Q: What surface does this minibinder cover on its target, a BAH domain-containing protein from Pentapetalae?

Target: MAKTRPGKKDMDPYTIRGTNKVVKAGDCVLMRPSDTSKPPYVARVEKIEQDNRNNVRVRVRWYYRPEESIGGRRQFHGAKELFLSDHFDVQSAHTIEGKCIVHSFKNYTKLENVGSEDYYCRFEYKAATGAFTPDRVAVYCKCEMPYNPDDLMVQCEGCKDWYHPGLCGHDY

Starting binder: NDLEEVKKVAEEIKKQGLDKPGAGGPETADKVLQIIKKKKNKKLAKLLIKLLFSDDEAFFEFLKNLPSLTEEEARKILKQ

Here is the predicted structure of the unmutated complex.
Amino acid sequence: MAKTRPGKKDMDPYTIRGTNKVVKAGDCVLMRPSDTSKPPYVARVEKIEQDNRNNVRVRVRWYYRPEESIGGRRQFHGAKELFLSDHFDVQSAHTIEGKCIVHSFKNYTKLENVGSEDYYCRFEYKAATGAFTPDRVAVYCKCEMPYNPDDLMVQCEGCKDWYHPGLCGHDY
Amino acid sequence: NDLEEVKKVAEEIKKQGLDKPGAGGPETADKVLQIIKKKKNKKLAKLLIKLLFSDDEAFFEFLKNLPSLTEEEARKILKQ
């Protein structure tokens, strides 16, 4: 976790204004963008501080939505997929709208019910270059795309590989 | 002149309305990145990009204060 900067007071935990929800370093949060027509940003809280004017500020590490990335949203990106970036920022704590959970990909695929505050991450993202880590993951189907948990896939009885029903010659 | 090139970046950012108060966020940073990448001076561009992604707030404050900085002061901030 990031250290409190000189001249700042540690303000962990922080209660989101107008709620009973408490935010600590390590938690993931939804943050209001300046353009209110857009969905909230998602961030991991690295540190919560009170500045010398008594404003509560939060140091964050941004998650990127696929459409926010240099490469844009690809077909294999799920609706709840996020990338953990190397992009850090400091924001007013007042922009925090709520908490969310960013699961590992493995844990996300095991959820019985995906709630509105559930997300997942399987890639780290270099914001300046658009590069991903890892740069390779398992692929399936004749299209050779990574698994999208939002897609229906079926297993072929003959070859035991997994296919998208309409994309790769299997009807849906 | 490096300082002049940074001033041109700041002017384009302001022209596009990307320096408004509030959350910076991924989308704003991507647009700023595109402006910086168009510059010929690749060493300077790398320094600006590093500042942008290490601390969004520091980046925009640097641009706001740019008219009152000497070239040496600007370089010190960019090298951190």

A: It covers the target's aromatic cluster of Y41, W62 and Y64, the stretch from H87 to Q91, and the loop bearing A127 and A128. All structures and binding changes here are computed, and none is confirmed by measurement.

Q: Is the binder mutant with L33Y, F53L and D55A favourable or unfavourable for binding?

A: Favourable, by a large predicted margin, and it becomes the current lead. Binder loop residue D55 sits near the like charge of target D89, whereas A55 rests against target F88 and D89. L53 keeps the phenylalanine's contacts, and Y33 only grazes target A128, where leucine packs. Relief of charge repulsion is a plausible cause, though no replacement is tested alone.

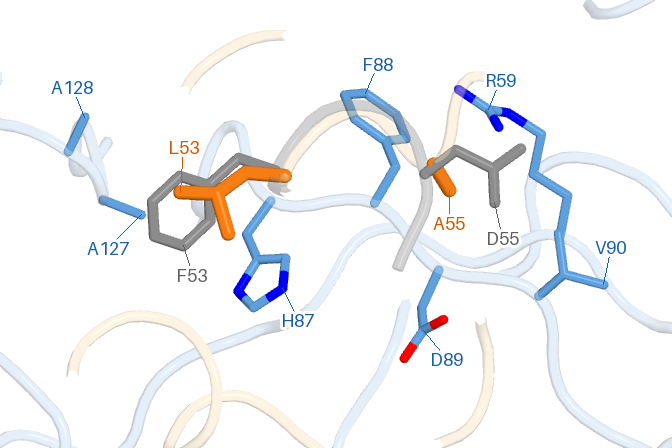
F53L and D55A near target H87, F88 and D89, with old side chains gray, new ones orange and target residues blue. Each close-up shows one of several predicted models, with close polar atoms joined by dashes; some don't hold up in repeat predictions, and the text doesn't count them.

Q: Do A55D and D56T undermine what the current lead does well?

A: Yes, they are predicted to undermine it. T56, in helix 4, hydrogen-bonds to target H87 and pairs backbones with F88, where the lead's D56 has no lasting contact. But D55 again lies near target D89, which may outweigh its new salt bridges to target R5 and R59.

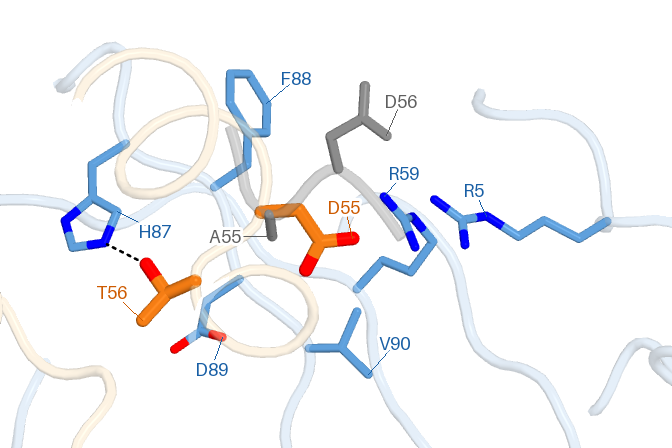
A55D and D56T near target R5, R59, H87 and D89.

Q: How would you describe the impact of L53F with D56T?

A: Positive, most likely, and this mutant becomes the current lead. In helix 3, F53 lies against target H87, A127 and A128, as leucine does. T56 gives an idle position hydrogen bonds to target H87 and the F88 backbone, plus packing against D89. A small, uncharged hydroxyl side chain seems to suit this strand, although the pose also shifts and the credit is shared.

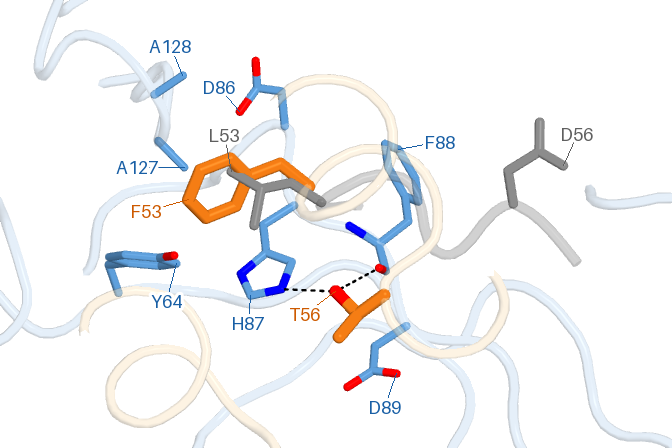
L53F and D56T near target H87, F88, D89 and A128.

Q: Is the mutant with G24Y and Y33E a stronger binder?

A: No, it is predicted to be far weaker. In helix 2, E33 loses the tyrosine's packing and hydrogen bond at target A128, and a carboxylate probably suits that alanine patch poorly. In the binder's loop, Y24 gains a backbone hydrogen bond to target Q91, which glycine only brushes, but it may restrict the loop's shape.

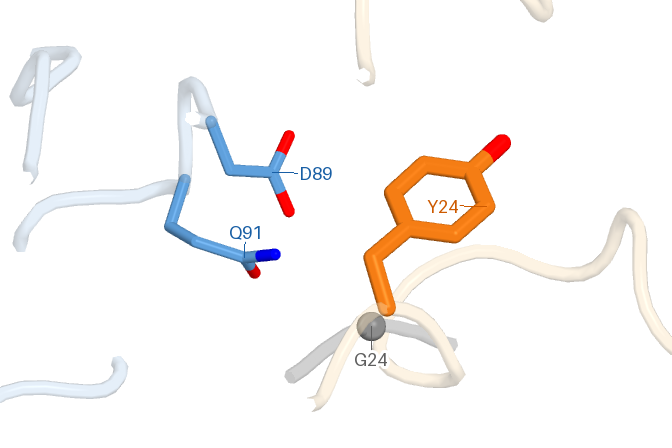
G24Y near target D89 and Q91.

Q: Does G22N with Y33E weaken or strengthen the association?

A: It weakens it in the model. Binder loop residue G22 hydrogen-bonds through its backbone to target S34, while N22 merely skims that area. E33 again loses hold of target A128. Both mutants carrying Y33E fall behind, which casts suspicion on it without isolating it.

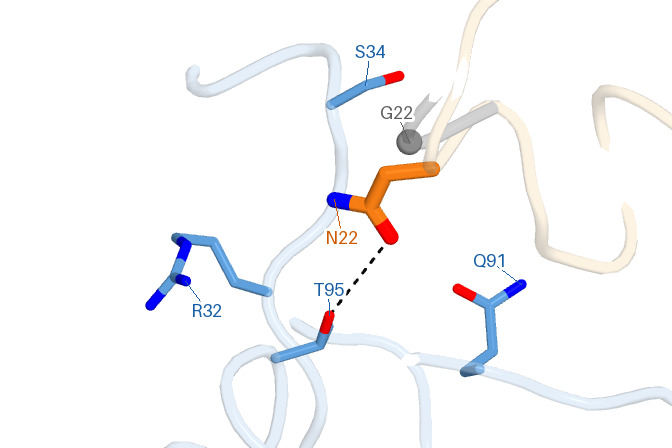
G22N near target R32, S34, Q91 and T95.

Q: Are G24S and A29S favourable or unfavourable?

A: Unfavourable, the prediction says. Both original residues make only glancing contact, whereas S24 hydrogen-bonds to target D89 and Q91, and S29, in helix 2, to target H87. Binder E57 loses its hydrogen bond to the target's V90 backbone. The contacts do not readily explain the decline, so added hydrogen bonds are no guarantee of improvement.

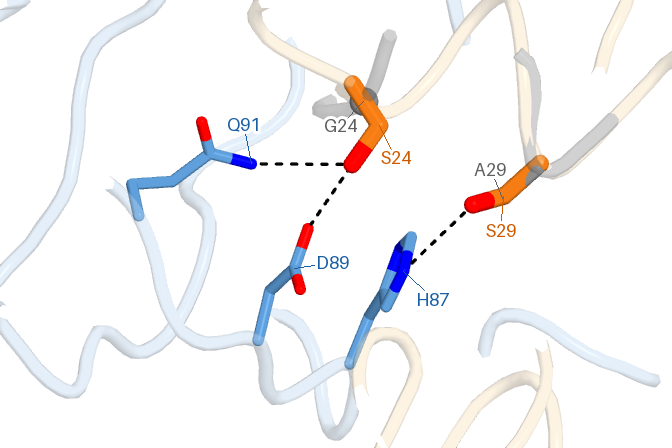
G24S and A29S near target H87, D89 and Q91.

Q: Do D19G, A23G and T56S undermine the current lead?

A: Yes, predicted binding falls sharply. S56 keeps most of threonine's contacts but loses a hydrogen bond to the target's F88 backbone, and binder E57 loses its bond to target V90. Loop positions 19 and 23 make little or no contact before or after, so any cost of those glycines may come from a floppier loop.

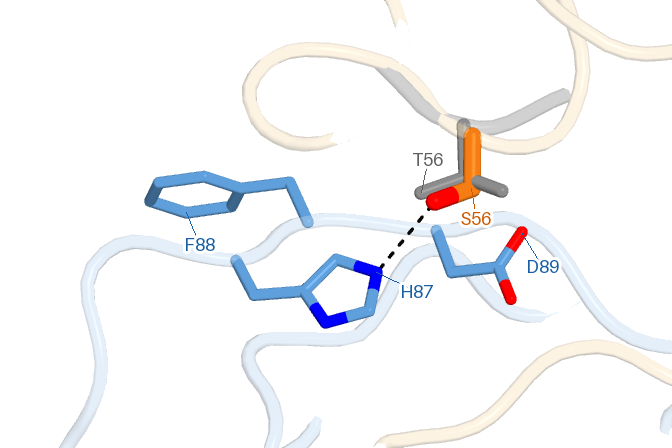
T56S near target H87, F88 and D89.

Q: What is the impact of G25S, F53Y and S54L?

A: Strongly negative, most likely. Y53 keeps the phenylalanine's contacts, while S25 in helix 2 and L54 in helix 3 go from faint contact to pressing on target Y41 and D86, respectively. Other contacts rearrange, with binder G22 releasing target S34 and binder G24 bonding to target W62 and H87. The added bulk may fit poorly, but the contacts single out no cause.

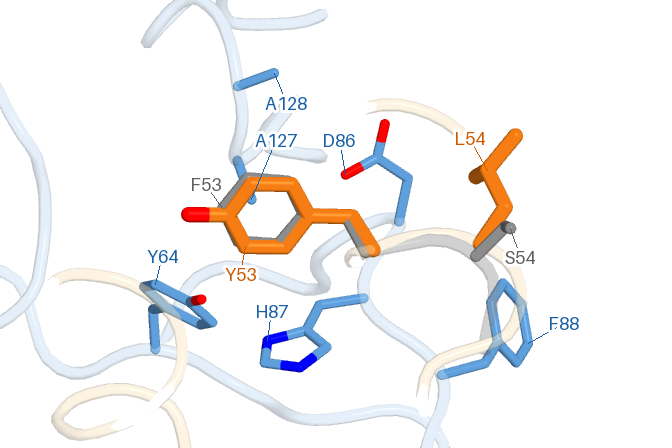
F53Y and S54L near target D86, H87, F88 and A128.

Q: Does F53P with E57H make a stronger binder?

A: No, a much weaker one is expected, and it has no reliable modelled placement. In the lead, F53 nestles against target H87, A127 and A128, while E57 in helix 4 forms a salt bridge with target R59. Proline removes the aromatic ring and may distort helix 3, and histidine lacks the negative charge for that bridge.

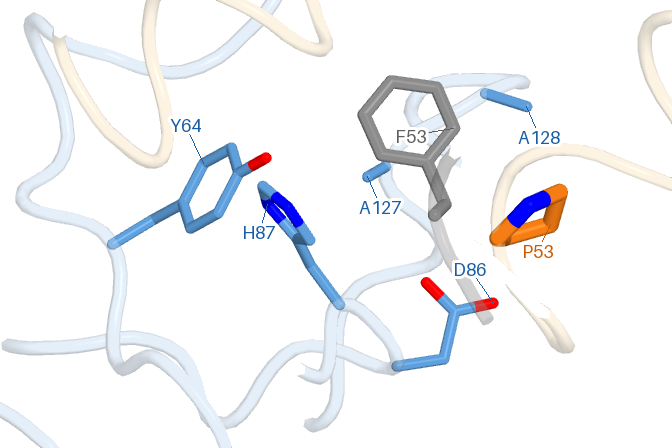
F53P near target H87, A127 and A128.

Q: Do P26E and E57S weaken or strengthen the association?

A: They weaken it greatly in the prediction, leaving the binder's position uncertain. P26, in helix 2, sits against target Y41, W62, Y64 and E68. Proline's ring suits aromatic faces, whereas glutamate would bring a like charge toward target E68. S57 would also give up the salt bridge to target R59.

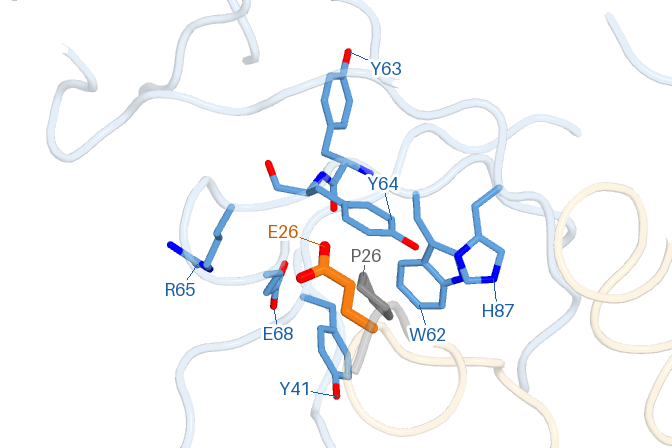
P26E, overlaid on the earlier design's pose, near target Y41, W62, Y64 and E68.

Q: Is the combination of L52T, A55K and E57V favourable or unfavourable?

A: Very unfavourable, as computed, with no convincing bound arrangement. In the lead, L52 and A55 lightly touch target H87 and F88, respectively. Valine cannot reproduce the E57 bridge to target R59, lysine may be repelled by nearby target arginines, and threonine may destabilize helix 3. Any of these could contribute.

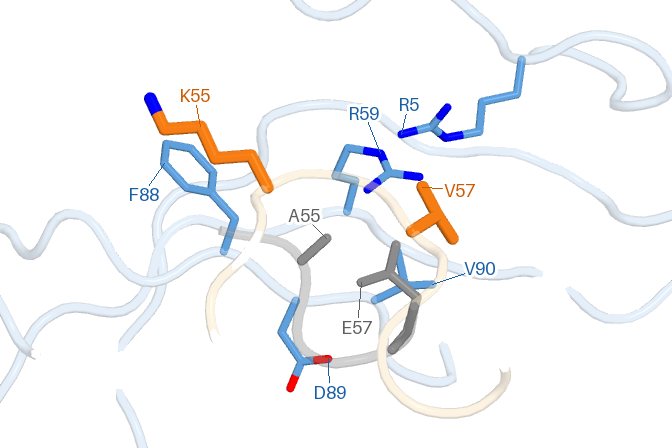
E57V and A55K, overlaid on the earlier design's pose, near target R5, R59, D89 and V90.

Q: Do E27K, I49E and F53L undermine what the current lead does well?

A: Yes, severely in the model, which settles on no dependable pose. E27, in helix 2, forms a salt bridge with target K38, so lysine would turn attraction into repulsion. I49E puts a charge at a hydrophobic helix 3 position near target A128. L53 preserves its contacts in an earlier lead, making the other replacements likelier culprits.

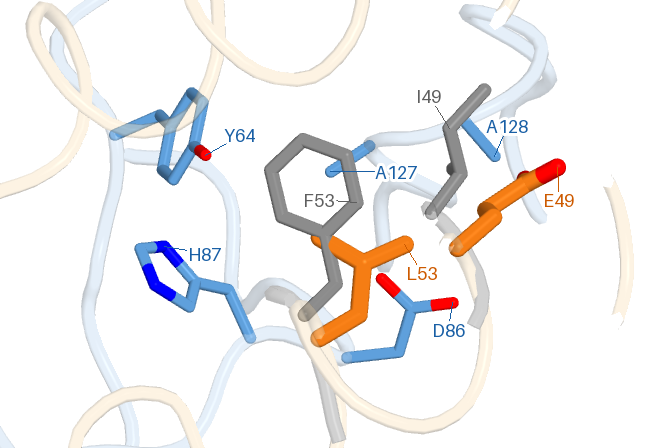
F53L and I49E near target H87, A127 and A128.

Q: How would you describe the impact of D30Q with Y33L?

A: Positive, most likely, and this mutant becomes the current lead. D30, in helix 2, has no stable partner, while the longer, neutral Q30 lies against target Y64 and hydrogen-bonds to it and to the A127 backbone. L33 still packs against target A128, and binder K37 takes over the tyrosine's hydrogen bond to that backbone. Glutamine's reach is a plausible explanation, though it is not isolated.

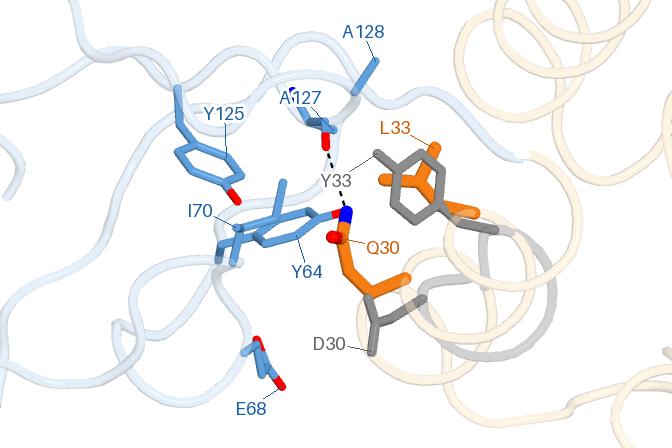
D30Q and Y33L near target Y64, A127 and A128.

Q: Is the mutant with P26A and F53R a stronger binder?

A: No, it is predicted to be far weaker, with no trustworthy docked position. Alanine offers the target's aromatic cluster less surface than proline, and arginine puts a flexible, charged chain where phenylalanine covers target H87, A127 and A128. Both nonpolar patches probably suffer.

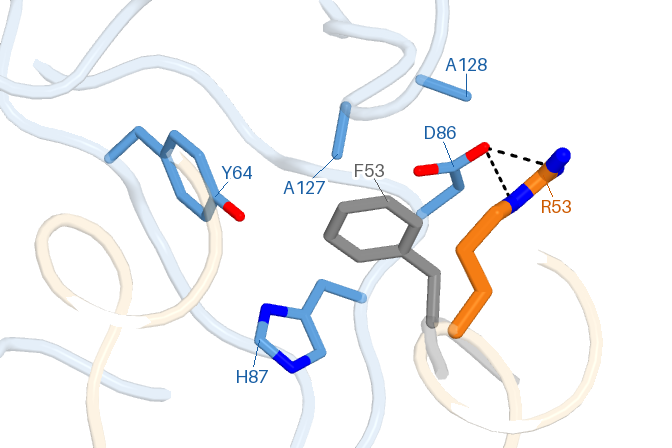
F53R near target H87, A127 and A128.

Q: Do A23M and S54D weaken or strengthen the association?

A: They do neither, as predicted, so the current lead stays. Like the residues they replace, M23 only brushes target S34 and D54 target F88. Binder K37 loses its hydrogen bond to target A128 at no evident cost. Both replaced positions appear peripheral.

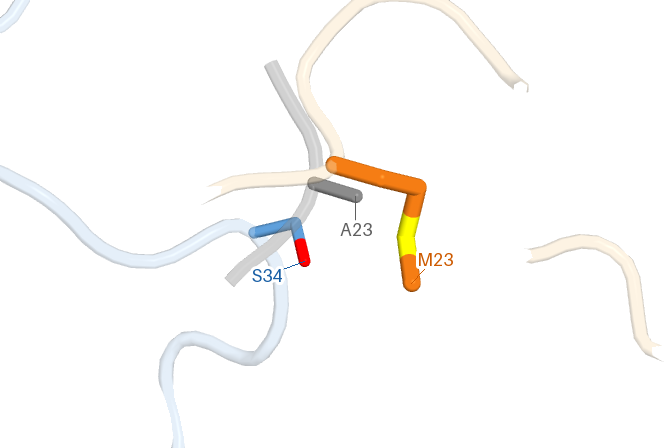
A23M near target S34.

Q: Which design ranks best overall?

A: The one carrying D30Q, D55A and D56T relative to the start. It is predicted to bind far better, with a confidently modelled interface.

Its sequence is: NDLEEVKKVAEEIKKQGLDKPGAGGPETAQKVLQIIKKKKNKKLAKLLIKLLFSATEAFFEFLKNLPSLTEEEARKILKQ

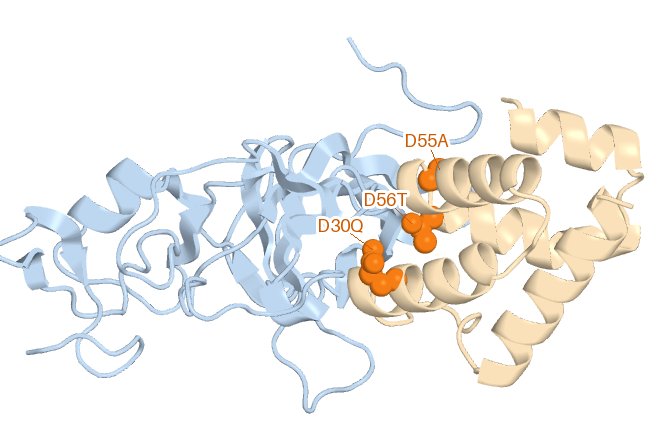
The whole final complex, with the target pale blue, the binder pale orange and side chains that differ from the start as orange spheres.

Q: What does this target want from a binder?

A: The predictions favour nonpolar packing, with P26 against the target's aromatic cluster, F53 against target H87, A127 and A128, and L33 beside target A128. Around these they favour neutral hydrogen-bonding side chains, Q30 for target Y64 and T56 for target H87 and F88, and glutamates at 27 and 57 to meet target K38 and R59. Binder position 55 seems best small and uncharged, as it lies close to target D89.

They disfavour mutants that put charges at binder positions 26, 33, 49, 53 or 55, remove those glutamates, or replace the glycines at 22, 24 and 25. Because the replacements come in groups, each preference for a single position remains an inference.